# Shaping a nanobody against a DUF6683 family protein

The target was a DUF6683 family protein from Halomonas desiderata, possibly a single domain of it: MASQFDELLRYNQMDPTDLADALTAYTVVMWLVANDRLDGQSDPARLKAVSEQIGPQFRAAPELRSLSPEQRAAEYERVAAMSLYGIAAYTAFEQKGDRSAKAELQAAAQESMQRVGWDLAALDITHRGFKPRR

The binder started as this nanobody (VHH): QVQLQESGGGSVQPGGSLTLSCAASGYTDNIIVMGWFRQAPGKENEGVAAIIVLGGDTTYADSVKGRFTISRDNAKDTVYLRMNSLKPEDTAIYYCASYDLGLDPGRIIKYWGQGTQVTVSS

In silico complex, binder last:
Amino acid sequence: MASQFDELLRYNQMDPTDLADALTAYTVVMWLVANDRLDGQSDPARLKAVSEQIGPQFRAAPELRSLSPEQRAAEYERVAAMSLYGIAAYTAFEQKGDRSAKAELQAAAQESMQRVGWDLAALDITHRGFKPRR
Amino acid sequence: QVQLQESGGGSVQPGGSLTLSCAASGYTDNIIVMGWFRQAPGKENEGVAAIIVLGGDTTYADSVKGRFTISRDNAKDTVYLRMNSLKPEDTAIYYCASYDLGLDPGRIIKYWGQGTQVTVSS
């Protein structure tokens, strides 16, 4: 699972040794899930733009800077697992037409991001990163 | 590259049972979902059941809930569809599918098996 996530980061010009990039990718996955945009047509240039926009905030966060190497690796694995689970669950529920399960997944994605200050329903991803939805 | 091989199809009477299996081979490390579709003559494909590899969560079409069970044997890269209380409307070609993580987070690569016939008739 982690190696799949590593390759996903590398393809999108992000660093799989960088927890901030992992958290950025997780945030984008949650946005894709919450907004019904997990359709196989995302733009790698937009993911890199989001990384440049929000990655510094993650790198500056005291909670992340204080992690030991072992704690950082564990957090990376957790973030990778949550990201891959979100993609897989959305895919399975969409494939089967399970609208109730999909809605629950989308609500969970929205709630998890709101707890750290992100209102996914209010944002679009642009070539310059996240911007308020008009 | 993933190859999918279904087996276990056949003919049964209404109320009967069948178990389908699907063995995945090739490069299976990127599979994130496995599932079953079916297509009856003159009808659209219908997703029947799926299992999420990470954690083992399952989901079912309303038309088969309580009658069908999907399961996975991690050691063998094999999924099963146990079908009970079969009805004539379950008659279809059943296809195994795998969904592999692509390199772009929004891209999913799909692989299909050749299909196996299930016929439920009096």
């Amino acid at each position: 699972m982690a190696s799949q996530f590593d390759e996903l980061l590398r393809y999108n010009q992000m660093d799989p040794t960088d927890l901030a990039d992992a958290l950025t990718a997780y945030t984008v996955v949650m946005w894709l899930v919450a907004n019904d945009r997990l359709d196989g047509q995302s733009d790698p240039a937009r993911l890199k733009a989001v990384s440049e926009q929000i990655g510094p905030q993650f790198r500056a966060a005291p909670e992340l800077r204080s992690l030991s190497p072992e704690q950082r690796a564990a957090e990376y694995e957790r973030v990778a697992a949550m990201s891959l689970y979100g993609i897989a669950a959305y895919t399975a529920f969409e494939q089967k037409g399970d609208r109730s399960a999909k809605a629950e997944l989308q609500a969970a994605a929205q709630e998890s991001m709101q707890r750290v200050g992100w209102d996914l329903a209010a944002l679009d991803i642009t070539h310059r990163g996240f911007k308020p939805r008009r | 590259q993933v190859q999918l091989q279904e087996s276990g199809g056949g003919s049964v009477q209404p109320g009967g049972s069948l178990t389908l299996s699907c063995a995945a081979s090739g490069y299976t490390d990127n599979i994130i979902v496995m599932g079953w579709f079916r297509q009856a003559p003159g009808k659209e494909n219908e997703g029947v059941a799926a299992i999420i590899v990470l954690g083992g969560d399952t989901t079912y079409a309303d038309s088969v809930k309580g009658r069908f069970t999907i399961s996975r044997d991690n050691a063998k890269d094999t999924v099963y569809l146990r079908m009970n209380s079969l009805k004539p409307e379950d008659t279809a070609i059943y296809y195994c599918a795998s969904y592999d993580l692509g390199l772009d987070p929004g891209r999913i690569i799909k692989y299909w098996g050749q299909g196996t016939q299930v016929t439920v008739s009096s």

The site was mostly helical. One target face, from Ala81 to Lys96, mixed small alanines with larger side chains. Beside it lay a helical stretch from Gln4 to Asn12 and a loop from Leu38 to Ser42. Numbering runs sequentially along each chain, without an antibody scheme.

All structures and binding outcomes here were computed, and none was measured in a lab. Each round applied script-chosen changes to the running best.

## The helical face and the binder's CDR loops

Round 1, I52S+Y99R, was predicted to be severely damaging. In the binder, Ile52 of CDR2 had covered target Tyr85, Ala88, Ala89 and Ala92, while Tyr99 of CDR3 lay against target Thr91 and Gln95. The variant could not be placed reliably, but a small, polar serine may have left that hydrophobic patch uncovered.

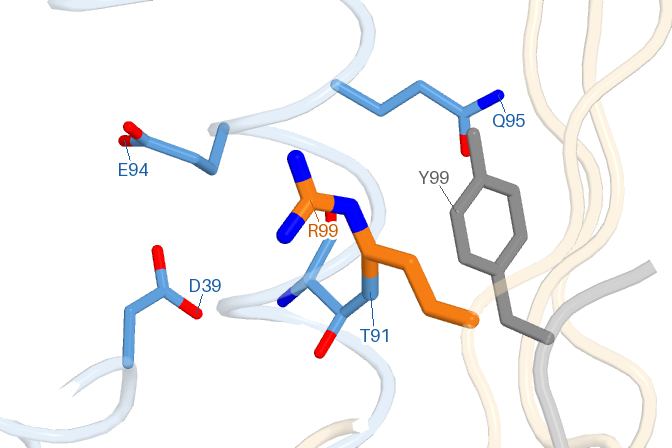
Y99R near target Asp39, Thr91, Glu94 and Gln95, with the old side chain gray, the new one orange and target residues blue. The close-ups each come from a single predicted structure, whose polar contacts are dashed; some don't hold up in repeat predictions, and the text doesn't count them.

With T59R+G106D in round 2, predicted affinity fell sharply. Binder Thr59 had touched target Ala92, Phe93 and Lys96 and hydrogen-bonded to Asp98, while binder Gly106 bonded backbone to backbone with target Gly40. Larger, charged residues may not have fitted, though no dependable structure emerged.

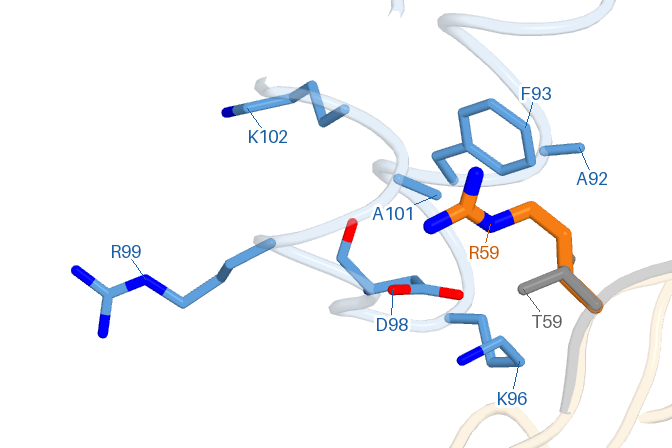
T59R, overlaid on the earlier design's pose, near target Phe93, Lys96 and Asp98.

Round 3, I31E+I108T, was predicted to be neutral and was not kept. Before and after, binder position 31 only grazed target Gln4, as position 108 did target Ile87 and Thr91. Such marginal contacts probably made polarity easy to accept.

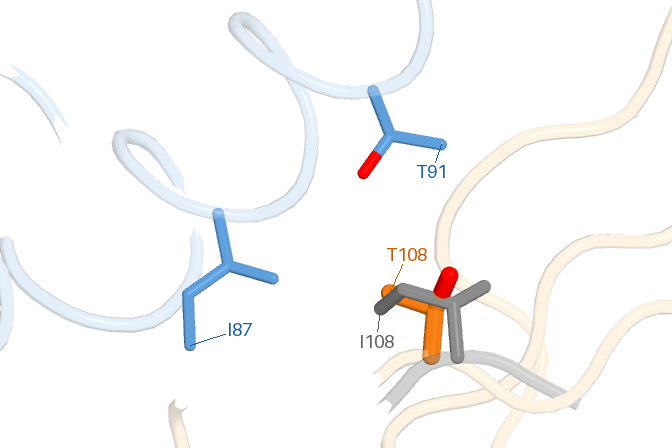
I108T beside target Ile87 and Thr91.

In round 4, D57M+T59E+G106R lowered predicted affinity. Methionine could not replicate binder Asp57's hydrogen bond to target Tyr85, glutamate risked repelling target Asp98, and arginine added bulk beside the target loop. These remained inferences, since the binding geometry was uncertain.

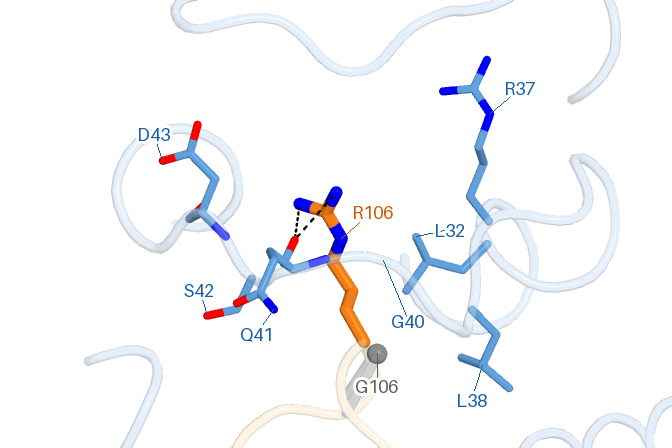
G106R near target Leu32, Leu38, Gly40 and Ser42.

I52V+L101T+L103S, in round 5, was predicted to be deleterious. Binder Leu101 had rested on target Leu8 and Ile87, and binder Leu103 on target Glu7 and Tyr11. Shrinking both, along with binder Ile52, plausibly removed useful nonpolar surface, though the complex could not be modelled with confidence.

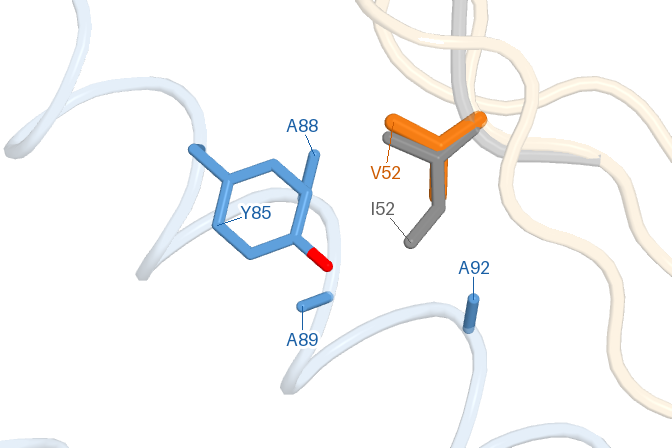
I52V, overlaid on the earlier design's pose, with target Tyr85, Ala88, Ala89 and Ala92.

## The target's first helix and nearby loop

Round 6 introduced L103Y+I108V, and predicted affinity rose sharply, making this the running best. Binder Tyr103 lay against target Tyr11 and kept the backbone hydrogen bond to target Asn12. Binder Val108 stayed peripheral, while binder Pro105 gained contact with target Leu32. Pairing two aromatic rings may have helped, but neither change was tested alone.

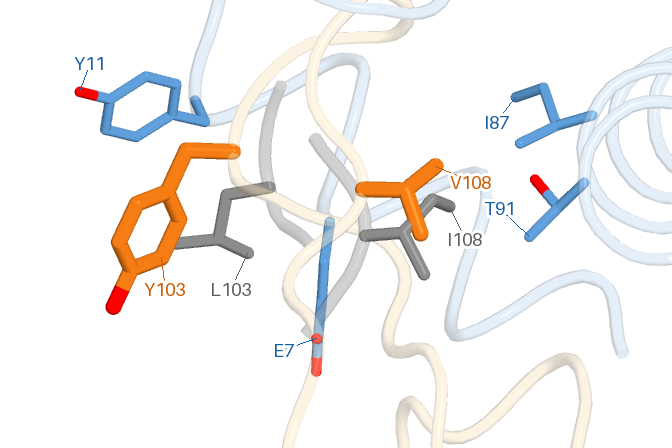
L103Y+I108V with target Glu7, Tyr11, Ile87 and Thr91.

Round 7, N30K+P105I, was predicted to be advantageous and was carried forward. In CDR1, Asn30 had only brushed target Gln4, whereas lysine formed a salt bridge with target Glu7. Binder Ile105 kept proline's contacts with target Leu8 and Leu47 and traded Leu32 for Asn12 and Ala25. Its backbone, which unlike proline's has an amide hydrogen, also bonded to target Ser42, although binder Asp104 lost its own bond there.

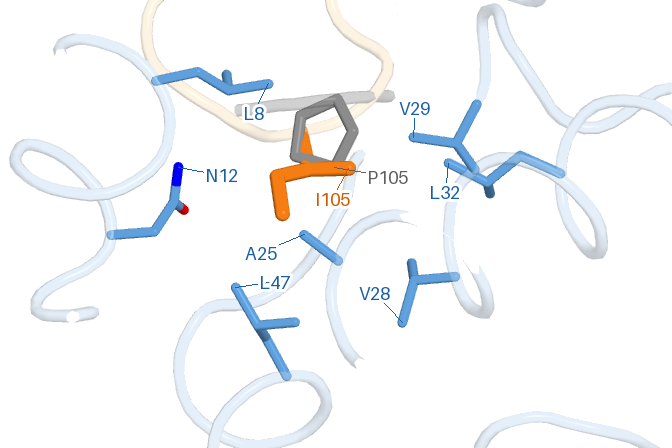
P105I among target Leu8, Asn12, Ala25, Leu32 and Leu47.

K30R+Y99V+D104E, in round 8, was predicted to be beneficial and became the running best. Binder Arg30 preserved the bridge to target Glu7, and binder Val99 kept target Thr91 while Gln95 passed to the binder's framework Phe37. Binder Glu104, perhaps through its extra length, reached target Tyr11 and hydrogen-bonded to Ser42. The binder's Gly106 backbone now bonded to target Asp39. No single change could be credited.

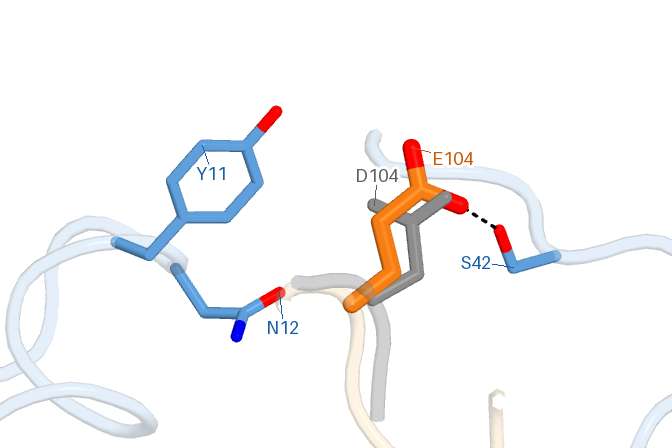
D104E beside target Tyr11, Asn12 and Ser42.

## The hydrophobic surface around target Ile87

In round 9, I32F+I52G sent predicted affinity steeply down. Binder Ile32 had covered target Ile87 and Ala88, next to the patch under binder Ile52. The variant's placement was unreliable, but phenylalanine may have crowded the helix while glycine left a hole.

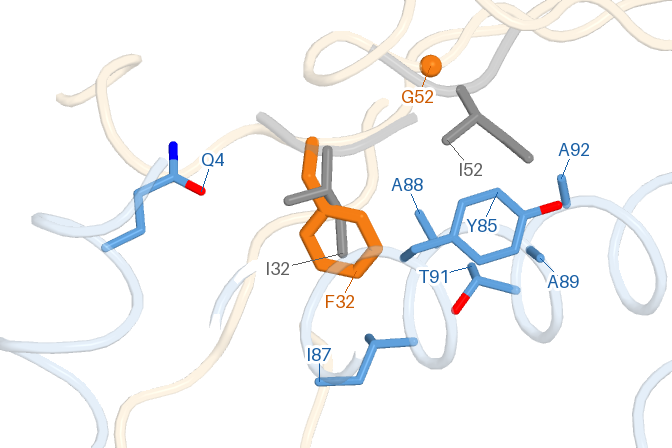
I32F+I52G near target Tyr85, Ile87, Ala88 and Ala92.

Round 10, Y103R+G106V, was predicted to be strongly deleterious. Binder Arg103 still met target Tyr11 but lost the backbone bond to Asn12. Binder Val106 found target Val29, Leu32, Leu38 and Ile87, yet target Asp39 lost its hydrogen bonds to the binder's backbone at 106 and 108 and its salt bridge to binder Lys110. The new hydrophobic contacts apparently could not repay those polar losses.

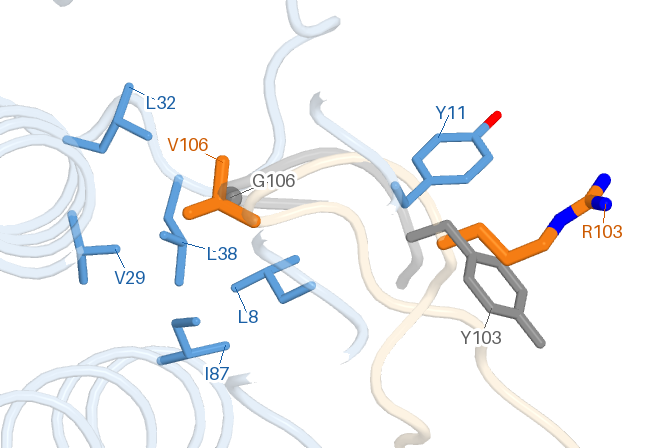
Y103R+G106V with target Tyr11, Val29, Leu32, Leu38 and Ile87.

Round 11 made R30K+L101H, and predicted affinity fell a long way. Binder Lys30 made no bridge to target Glu7. Binder Leu101 had touched target Gln4, Leu84 and Ile87, but histidine kept only Gln4. Since lysine had served at position 30 earlier, a polar ring facing hydrophobic residues seemed the likelier cause.

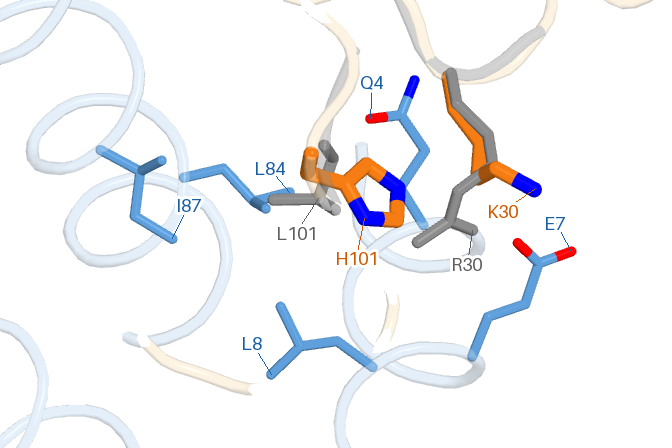
R30K+L101H near target Gln4, Glu7, Leu84 and Ile87.

I32V+L101Y, in round 12, was predicted to be highly damaging. Binder Tyr101 hydrogen-bonded to target Glu7 and the Gln4 backbone and touched Leu8 and Leu84, while binder Val32 retained only target Ala88. Both positions had let go of target Ile87, which may have mattered more than the added bonds.

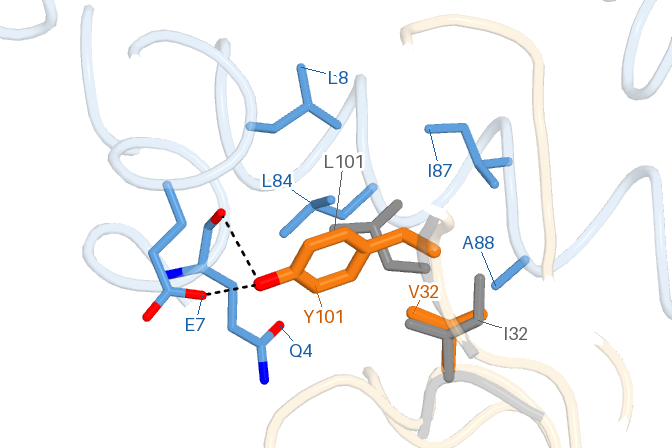
I32V+L101Y with target Gln4, Glu7, Leu84, Ile87 and Ala88.

Round 13's I32L+L54N was predicted to be tolerated, leaving the running best in place. Binder Leu32 still covered target Ile87 and Ala88, while binder position 54 exchanged target Ala81 and Tyr85 for Met1. Binder Leu101 lost target Ile87, and binder Ile52 lost target Ala92 and Phe93, so these contacts did not appear indispensable.

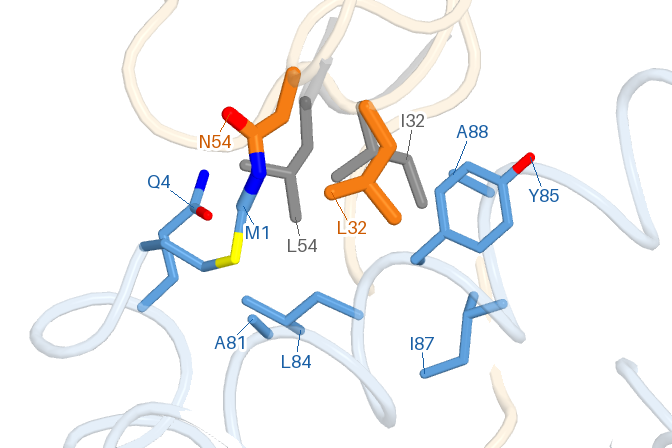
I32L+L54N near target Met1, Ala81, Tyr85, Ile87 and Ala88.

## The Asp39 loop and the rim of the site

With I32L+I105V+V108D in round 14, predicted affinity fell markedly. Binder Leu32 lost target Ile87, and the shorter Val105 lost target Asn12, Ala25 and Leu47. Binder positions 106, 108 and 110 all parted from target Asp39, possibly because the new aspartate repelled it.

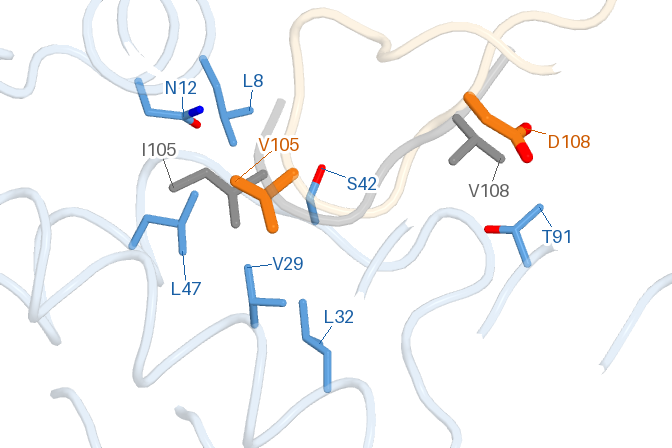
I105V+V108D with target Leu8, Asn12, Ser42, Leu47 and Thr91.

Round 15, L54P+T59S+V99P, was predicted to be severely deleterious. No trustworthy arrangement emerged to explain it. Prolines restrict the backbone and may have distorted CDR2 and CDR3, while serine lacked the methyl group that binder Thr59 had offered near target Ala92, Phe93 and Lys96.

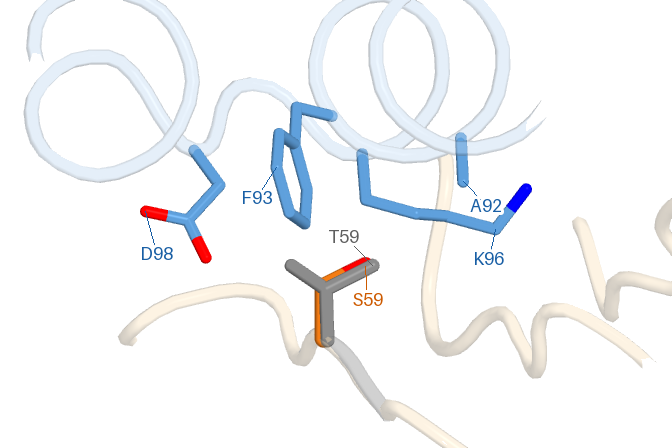
T59S, overlaid on the earlier design's pose, with target Ala92, Phe93, Lys96 and Asp98.

In round 16, L54Y+Y103L+V108I was predicted to be neutral and was not adopted. Binder Tyr54 spread across target Met1, Leu84, Tyr85 and Ala88 and hydrogen-bonded to Gln4. Binder Leu103 and Ile108 kept their backbone bonds to target Asn12 and Asp39, though binder Lys110 lost its salt bridge. This undid round 6, so either Tyr54 compensated or those earlier changes now mattered less.

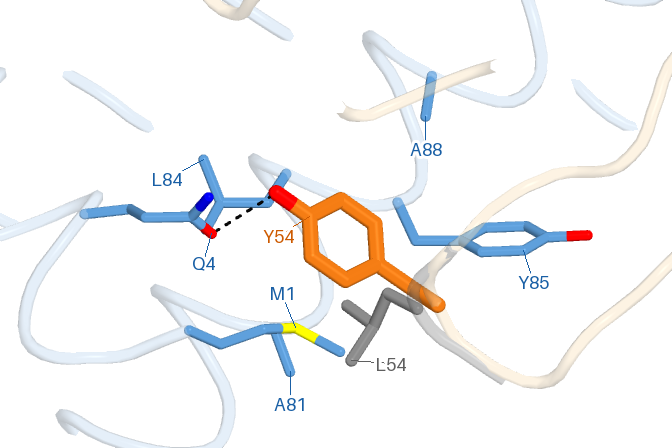
L54Y among target Met1, Gln4, Leu84, Tyr85 and Ala88.

D29E+G102P, in round 17, brought a large fall in predicted affinity. Local contacts explained little: binder Glu29 kept its backbone bond to target Gln4, and binder Pro102 only skimmed target Leu8 and Ile87. Farther along, binder Gly106 switched from target Asp39 to Gly40 and binder Lys110 lost its bridge, suggesting that proline had reshaped CDR3.

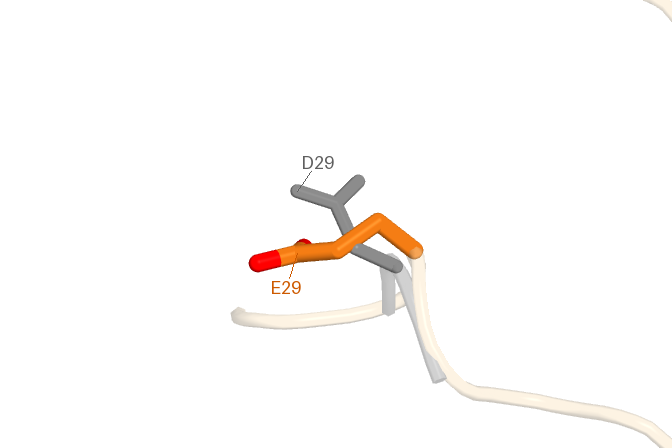
D29E, with no target residue near enough to be drawn.

Round 18, E104D+G106S, was predicted to be damaging. Binder Asp104 kept the hydrogen bond to target Ser42 but no longer reached Tyr11. Binder Ser106 bonded to the backbones of target Asp39 and Gly40, yet binder Val108 lost its hold on Asp39. Even a small side chain at 106 may have displaced its neighbours.

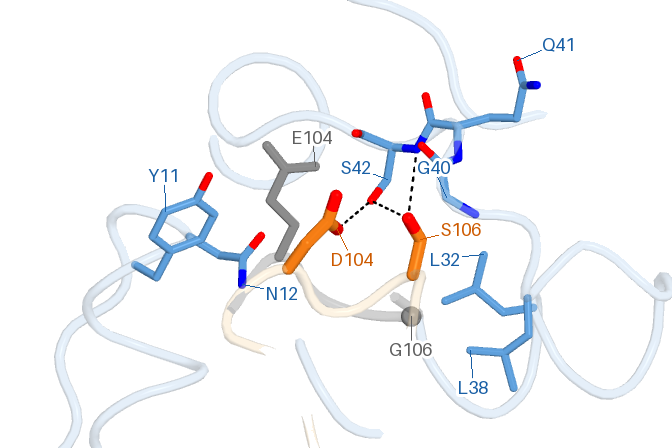
E104D+G106S near target Tyr11, Leu32, Gly40 and Ser42.

## The whole interface

The best design overall came from round 8. It carried N30R+Y99V+L103Y+D104E+P105I+I108V, with a confidently modelled interface and predicted binding far better than the start's.

Its sequence was: QVQLQESGGGSVQPGGSLTLSCAASGYTDRIIVMGWFRQAPGKENEGVAAIIVLGGDTTYADSVKGRFTISRDNAKDTVYLRMNSLKPEDTAIYYCASVDLGYEIGRVIKYWGQGTQVTVSS

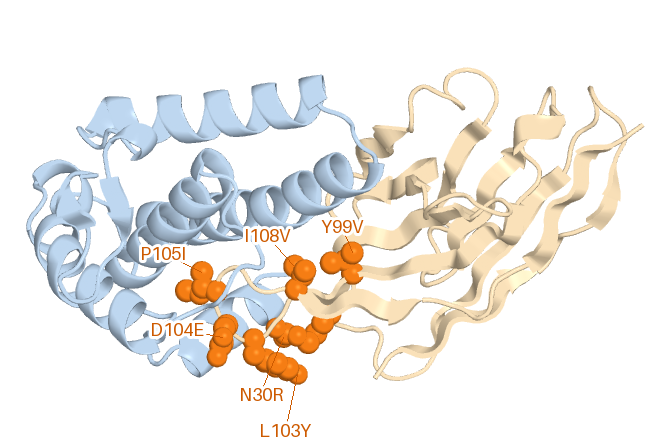
The final complex, with the target pale blue, the binder pale orange and side chains that differ from the start as orange spheres.

On the target's helical face, the predictions favored medium-sized aliphatic side chains: binder Ile32 (or leucine) and Leu101 around target Ile87, and binder Ile52 over the alanines. Binder Asp57 and Thr59 supplied flanking hydrogen bonds, while position 54 accepted varied chemistry. Along the target's first helix, they favored a positive charge at binder position 30 facing target Glu7, with tyrosine or leucine at 103, glutamate at 104 and isoleucine at 105. At the loop, they favored binder Gly106, an aliphatic residue at 108 and Lys110, all engaging target Asp39.

Because changes always came in groups, the warnings for single positions were inferences. The predictions argued against shrinking binder Ile52, placing polar or aromatic residues at 101, adding a side chain at 106, putting an acid at 108, or introducing proline at 54, 99 or 102.